# Designing a minibinder for an IPExxxVDY family protein

The target, an IPExxxVDY family protein from Flavobacteriaceae: MAIQKSKNIVKLSLDEFSFEEFKLIAIQTHLEDYKVAFTLNKMLEMRFIKEPVEIEFTNETGTGSFSHFIFEDSRNDLIWSLVQNKSFIQNNTSQKNSLFTEIDHKFSSQINLIPELNKFDYLLKIDEIDDYYDIDSFISKLSNLKHISTVYLADTEQIKSINNLIF

The starting binder: ELDIEEELEELFKEFYEKFEELIEFFLEFDGDFTEDDLEEIWYFAYEYFEYELYKIFNGDGGDYLEYRRLRRLRRRRRRRRRRR

Every structure here is computed, and every effect on binding is a prediction drawn from those modelled complexes, not a measurement.

1. Are F44V, R68Y and R83Q together a gain or a loss for binding? Seemingly a large loss, by prediction. In the starting binder, the first incumbent, F44 on helix 2 rests against target Y34, A37 and F38, while R68 on helix 3 forms a salt bridge with target E51. R83 has no stable partner. The variant cannot be placed reliably on the target. Valine may be too small to replace the ring, but the loss of arginine's charge could matter too.

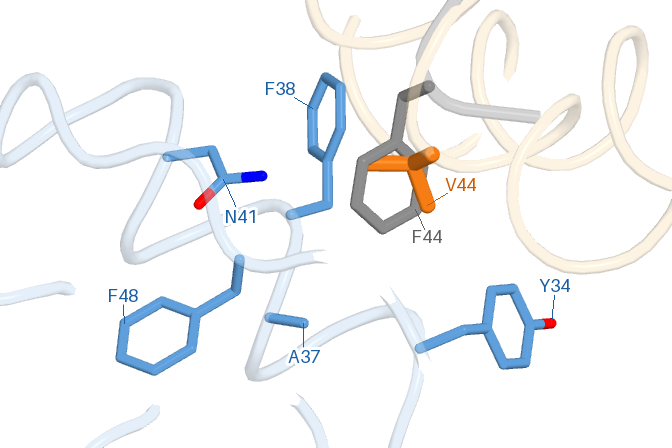
F44V laid onto the earlier pose near target Y34, A37 and F38, with the old side chain gray, the new one orange and target residues blue. In every panel, a dashed line is a polar contact in that particular model; some don't hold up in repeat predictions, and the text doesn't count them.

2. Would F44L with E52L be considered an affinity-maturing change? No, predicted affinity erodes sharply. Again the model finds no convincing way to dock the binder. Since binder E52 has no lasting contact to lose, suspicion falls on position 44, where leucine keeps the hydrophobic character but lacks phenylalanine's flat face.

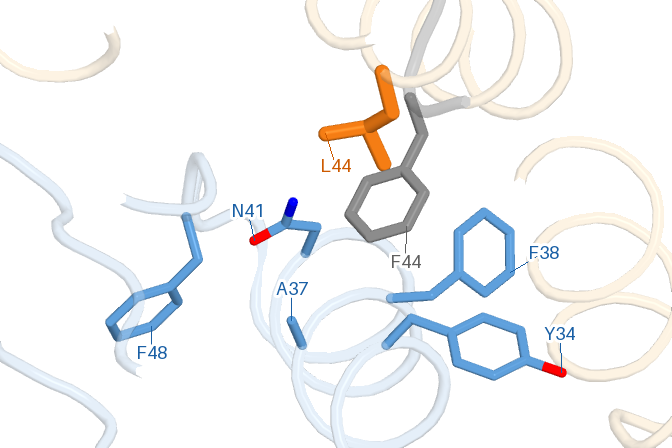
F44L laid onto the earlier pose near target Y34, A37 and F38.

3. Weaker or stronger: the binder with F26V and K55E? Stronger, as modelled. On helix 1, F26 lies against target F38 and K42, whereas the smaller valine touches only F38. Position 55 stays out of contact. The binder shifts, and its D30 gains a salt bridge to target K42 as its E40 loses one. A smaller residue may let the helix settle better, though the two replacements are not tested apart. Both carry forward in the new incumbent.

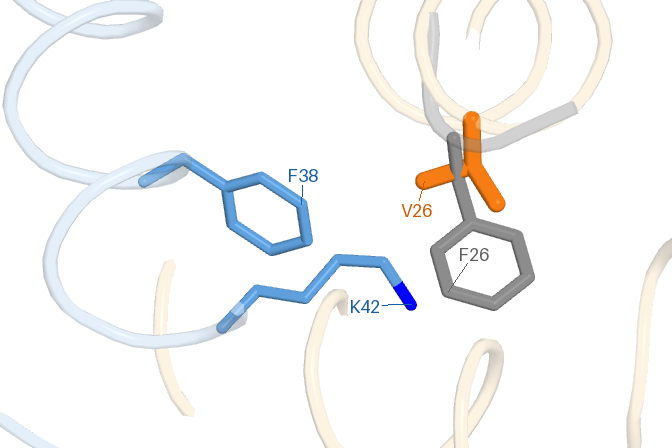
F26V beside target F38 and K42.

4. Do F25Y and R72L amount to a gain or a loss? Seemingly neither; the prediction is a wash. Tyrosine keeps F25's contacts with target L31, K35, F38 and H147 and adds a hydrogen bond to target T39. Leucine gives up R72's salt bridge to target E51 and its packing on target I70 and E72. The pose moves, and binder D30 parts from target K42. Gains and losses may cancel, and the incumbent stays.

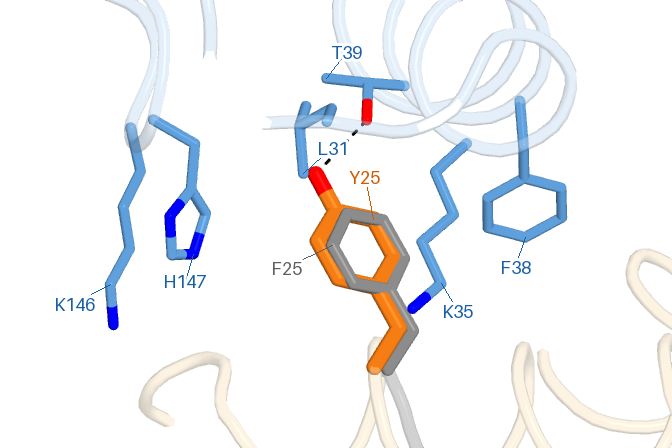
F25Y among target L31, K35, F38, T39 and H147.

5. Would E40A, E47S and R82V mature affinity? No, they are expected to erode it. Binder E40 packs on target F38 and K42 and hydrogen-bonds to the K42 backbone, while alanine retains only F38. Binder E47 pairs with target R47 and lies against target I49, which serine merely grazes. Valine loses R82's salt bridge to target D77. Removing several polar links probably explains the decline, but their shares are unknown.

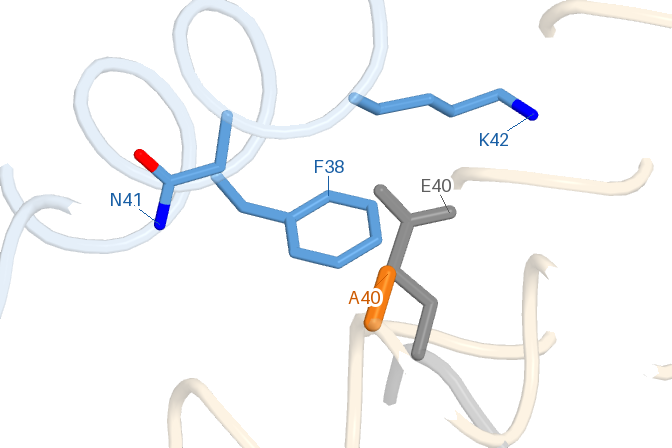
E40A near target F38, N41 and K42.

6. Is the binder weaker or stronger with Y48Q and R80I? Much weaker, the model predicts. Y48 on helix 2 packs against target K50 and F69, but glutamine only brushes K50, and neighbouring binder E47 loses its bridge to target R47. Position 80 has no regular partner either way. The likeliest cause is that a flexible amide cannot supply the broad surface of an aromatic ring.

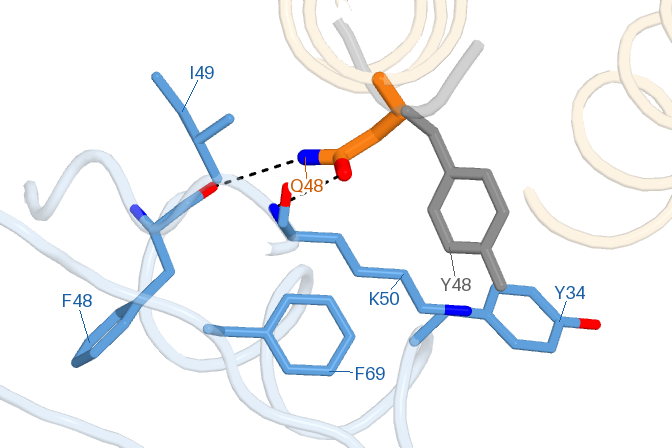
Y48Q near target Y34, K50 and F69.

7. What of E7K, E10I and E21D: gain or loss? Seemingly a gain in computed binding. On helix 1, the shorter aspartate preserves E21's hydrogen bond to target Y34 and adds a salt bridge to target K35, though it stops packing on Y34 and remains near the like-charged target E32. Binder E28 regains a hydrogen bond to target H147. Positions 7 and 10 show no consistent contact here, yet cannot be ruled out as contributors. All three replacements enter the incumbent.

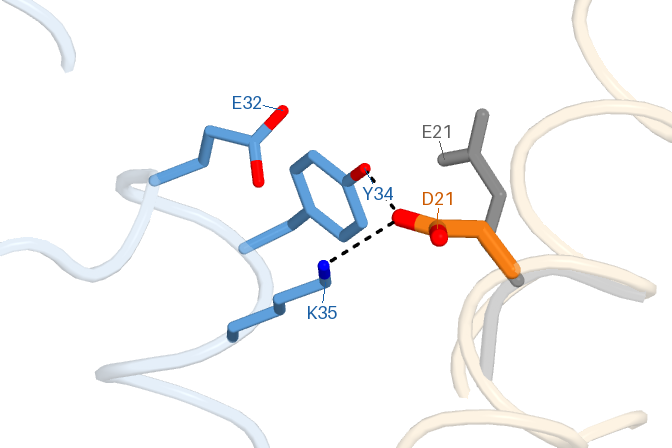
E21D beside target E32, Y34 and K35.

8. Does E52K with I56D count as affinity maturation? No, modelled affinity falls steeply. Neither helix 2 position holds a stable contact before or after. Elsewhere, binder E28 releases target H147 and binder E40 slips off target K42, while a few other contacts form. These exchanges do not explain so large a drop.

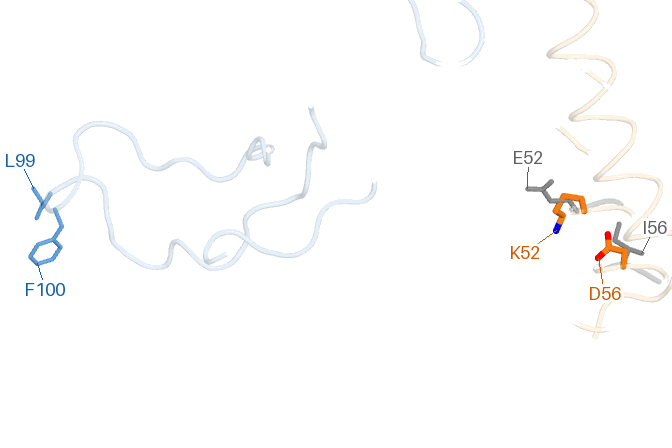
E52K and I56D near target L99 and F100.

9. Weaker or stronger: the design with F44W and E55Q? Far weaker, by prediction. Tryptophan touches the same target residues as F44, namely Y34, A37 and F38, but binder E40 loses its packing on target K42. Position 55 remains without a partner. With valine and leucine also appearing in poor designs, the site may need phenylalanine's particular size and shape, although every test includes other replacements.

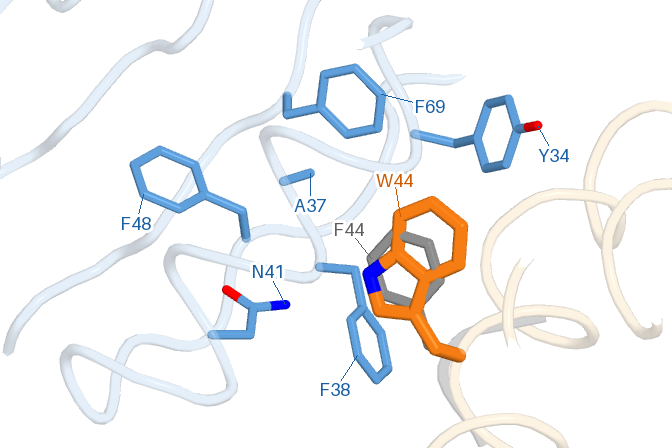
F44W among target Y34, A37, F38 and F69.

10. Is the L27E and E28D variant a gain or a loss? Seemingly neither, with predicted binding about level. Aspartate keeps E28's backbone hydrogen bond to target K146 and trades the hydrogen bond to target H147 for a salt bridge with K146. That looks like an even exchange, and position 27 stays clear of the target. The incumbent is unchanged.

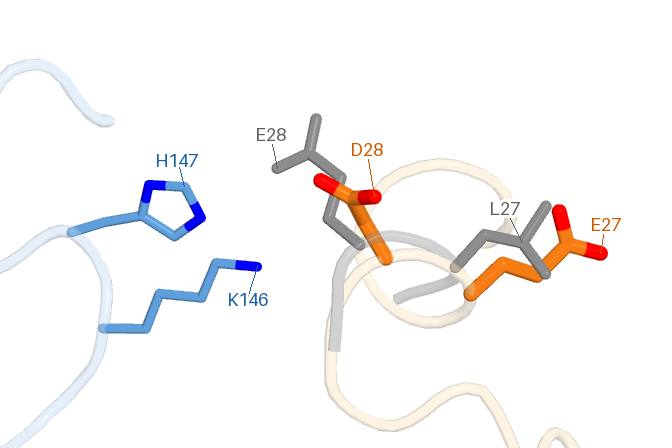
E28D and L27E near target K146 and H147.

11. Would Y48E, R72L and R75M be considered affinity-maturing? No, computed affinity declines. Glutamate forms a salt bridge with target K50 but surrenders Y48's packing on target Y34, K50 and F69. On helix 3, leucine and methionine still touch the target, yet the arginines' bridges to target E51 and E72 disappear, and the pose shifts. One new charge pair apparently cannot repay these combined losses.

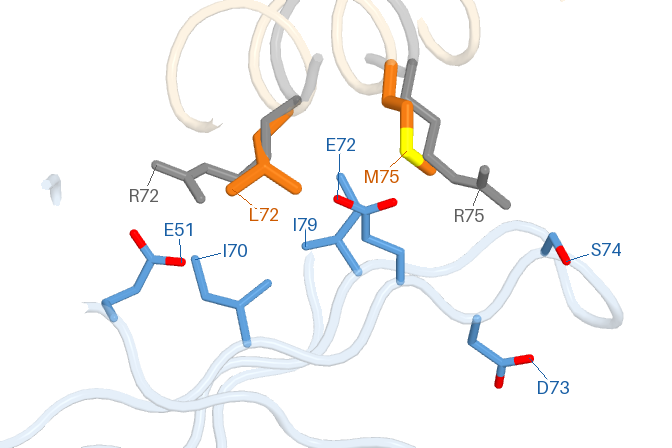
R72L and R75M near target E51, I70, E72 and I79.

12. Do F25L and F29L make the binder weaker or stronger? Stronger, according to the prediction. Of F25's contacts with target L31, K35 and H147, leucine keeps only K35. Position 29 moves from target K42 and M43 to T39 and M43. Binder V26 now reaches target K42, and binder D21 packs on target Y34 and K35, though its salt bridge goes. Slimmer side chains plausibly seat helix 1 more snugly. This design becomes the incumbent.

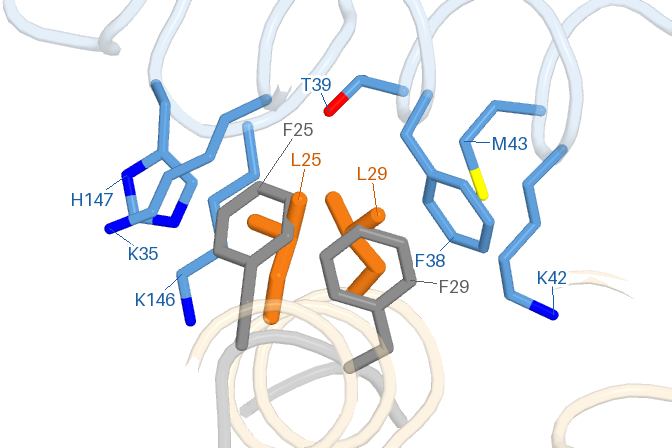
F25L and F29L near target K35, T39, K42, M43 and H147.

13. Would you call E28D with Y51E a gain or a loss? Seemingly a loss, as computed. Aspartate still hydrogen-bonds to target H147 and swaps the backbone bond to target K146 for a salt bridge and packing. Binder Y51 rests on target P52, which glutamate scarcely reaches. Binder R72 and R75 also lose their bridges to target E72, though binder R76 gains one. Since E28D appeared in a neutral design earlier, losing the ring against proline is the likelier cause.

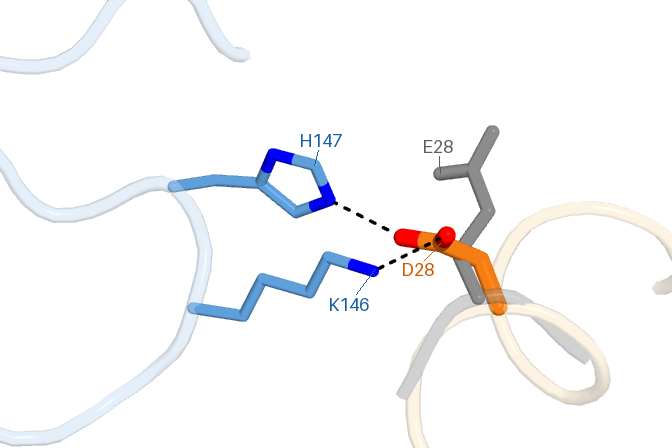
E28D beside target K146 and H147.

14. Is L25M with I41L an affinity-maturing pair? No, it lowers predicted affinity. Methionine keeps L25's contact with target K35 and extends to target F38, which position 41 touches as either isoleucine or leucine. Meanwhile binder L29 leaves target T39 and binder R79 leaves target S74. The new shapes may disturb the fit around F38 despite the added contact, so the incumbent stands.

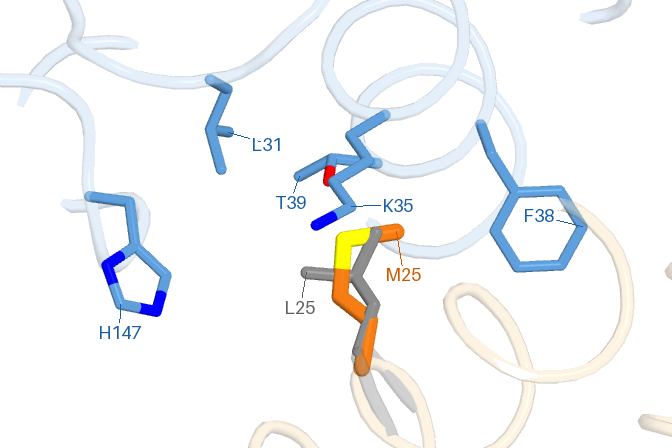
L25M near target K35, F38 and T39.

15. Weaker or stronger: the binder with I4S and R77G? Neither, in the model. Both positions lack steady contacts before and after. Helix 2 picks up contacts with target N97 and L99, while helix 3 loses some with target E72 and S74, perhaps an even trade. Neither replacement is kept.

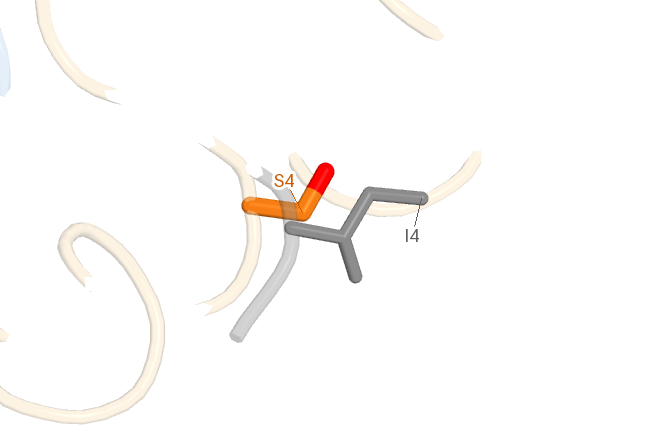
I4S, with no target residue close enough to be drawn.

The best overall is design 12, which carries E7K, E10I, E21D, F25L, F26V, F29L and K55E. It is predicted to bind far better than the start, with a confidently modelled interface.

Its sequence: ELDIEEKLEILFKEFYEKFEDLIELVLELDGDFTEDDLEEIWYFAYEYFEYELYEIFNGDGGDYLEYRRLRRLRRRRRRRRRRR

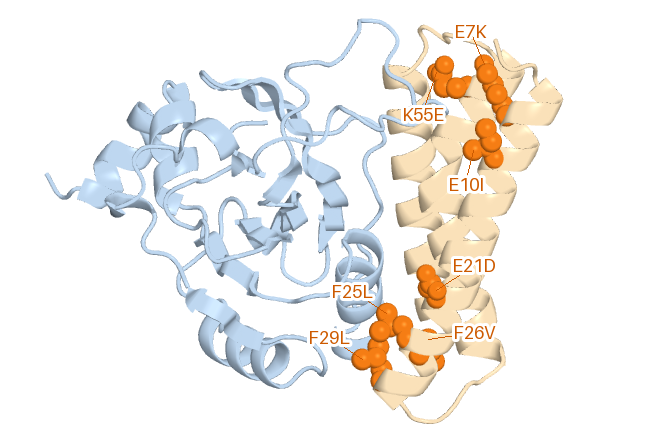
The final complex, with the target pale blue, the binder pale orange and side chains that differ from the start as orange spheres.

What does this target want from a binder? The predictions favor aromatic rings on helix 2: F44 against target Y34, A37 and F38, Y48 against target Y34, K50 and F69, and Y51 on target P52. On helix 1 they favor compact aliphatic residues, with L25, V26 and L29 along the target helix from K35 to M43.

Around this core, the favored binder has acids at 21, 28, 30, 37 and 40, facing target Y34, K35, K42, K146 and H147, and helix 3 arginines paired with target E51 and E72. Binder L2, K7, I10 and I56 also pack on target F100 in the final model, though that patch is not seen consistently.

Because replacements always come in groups, the cautions are inferences. The predictions argue against resizing F44, putting glutamine or glutamate in place of the helix 2 tyrosines, stripping several salt bridges at once, or assuming that a position without a visible contact is free to change.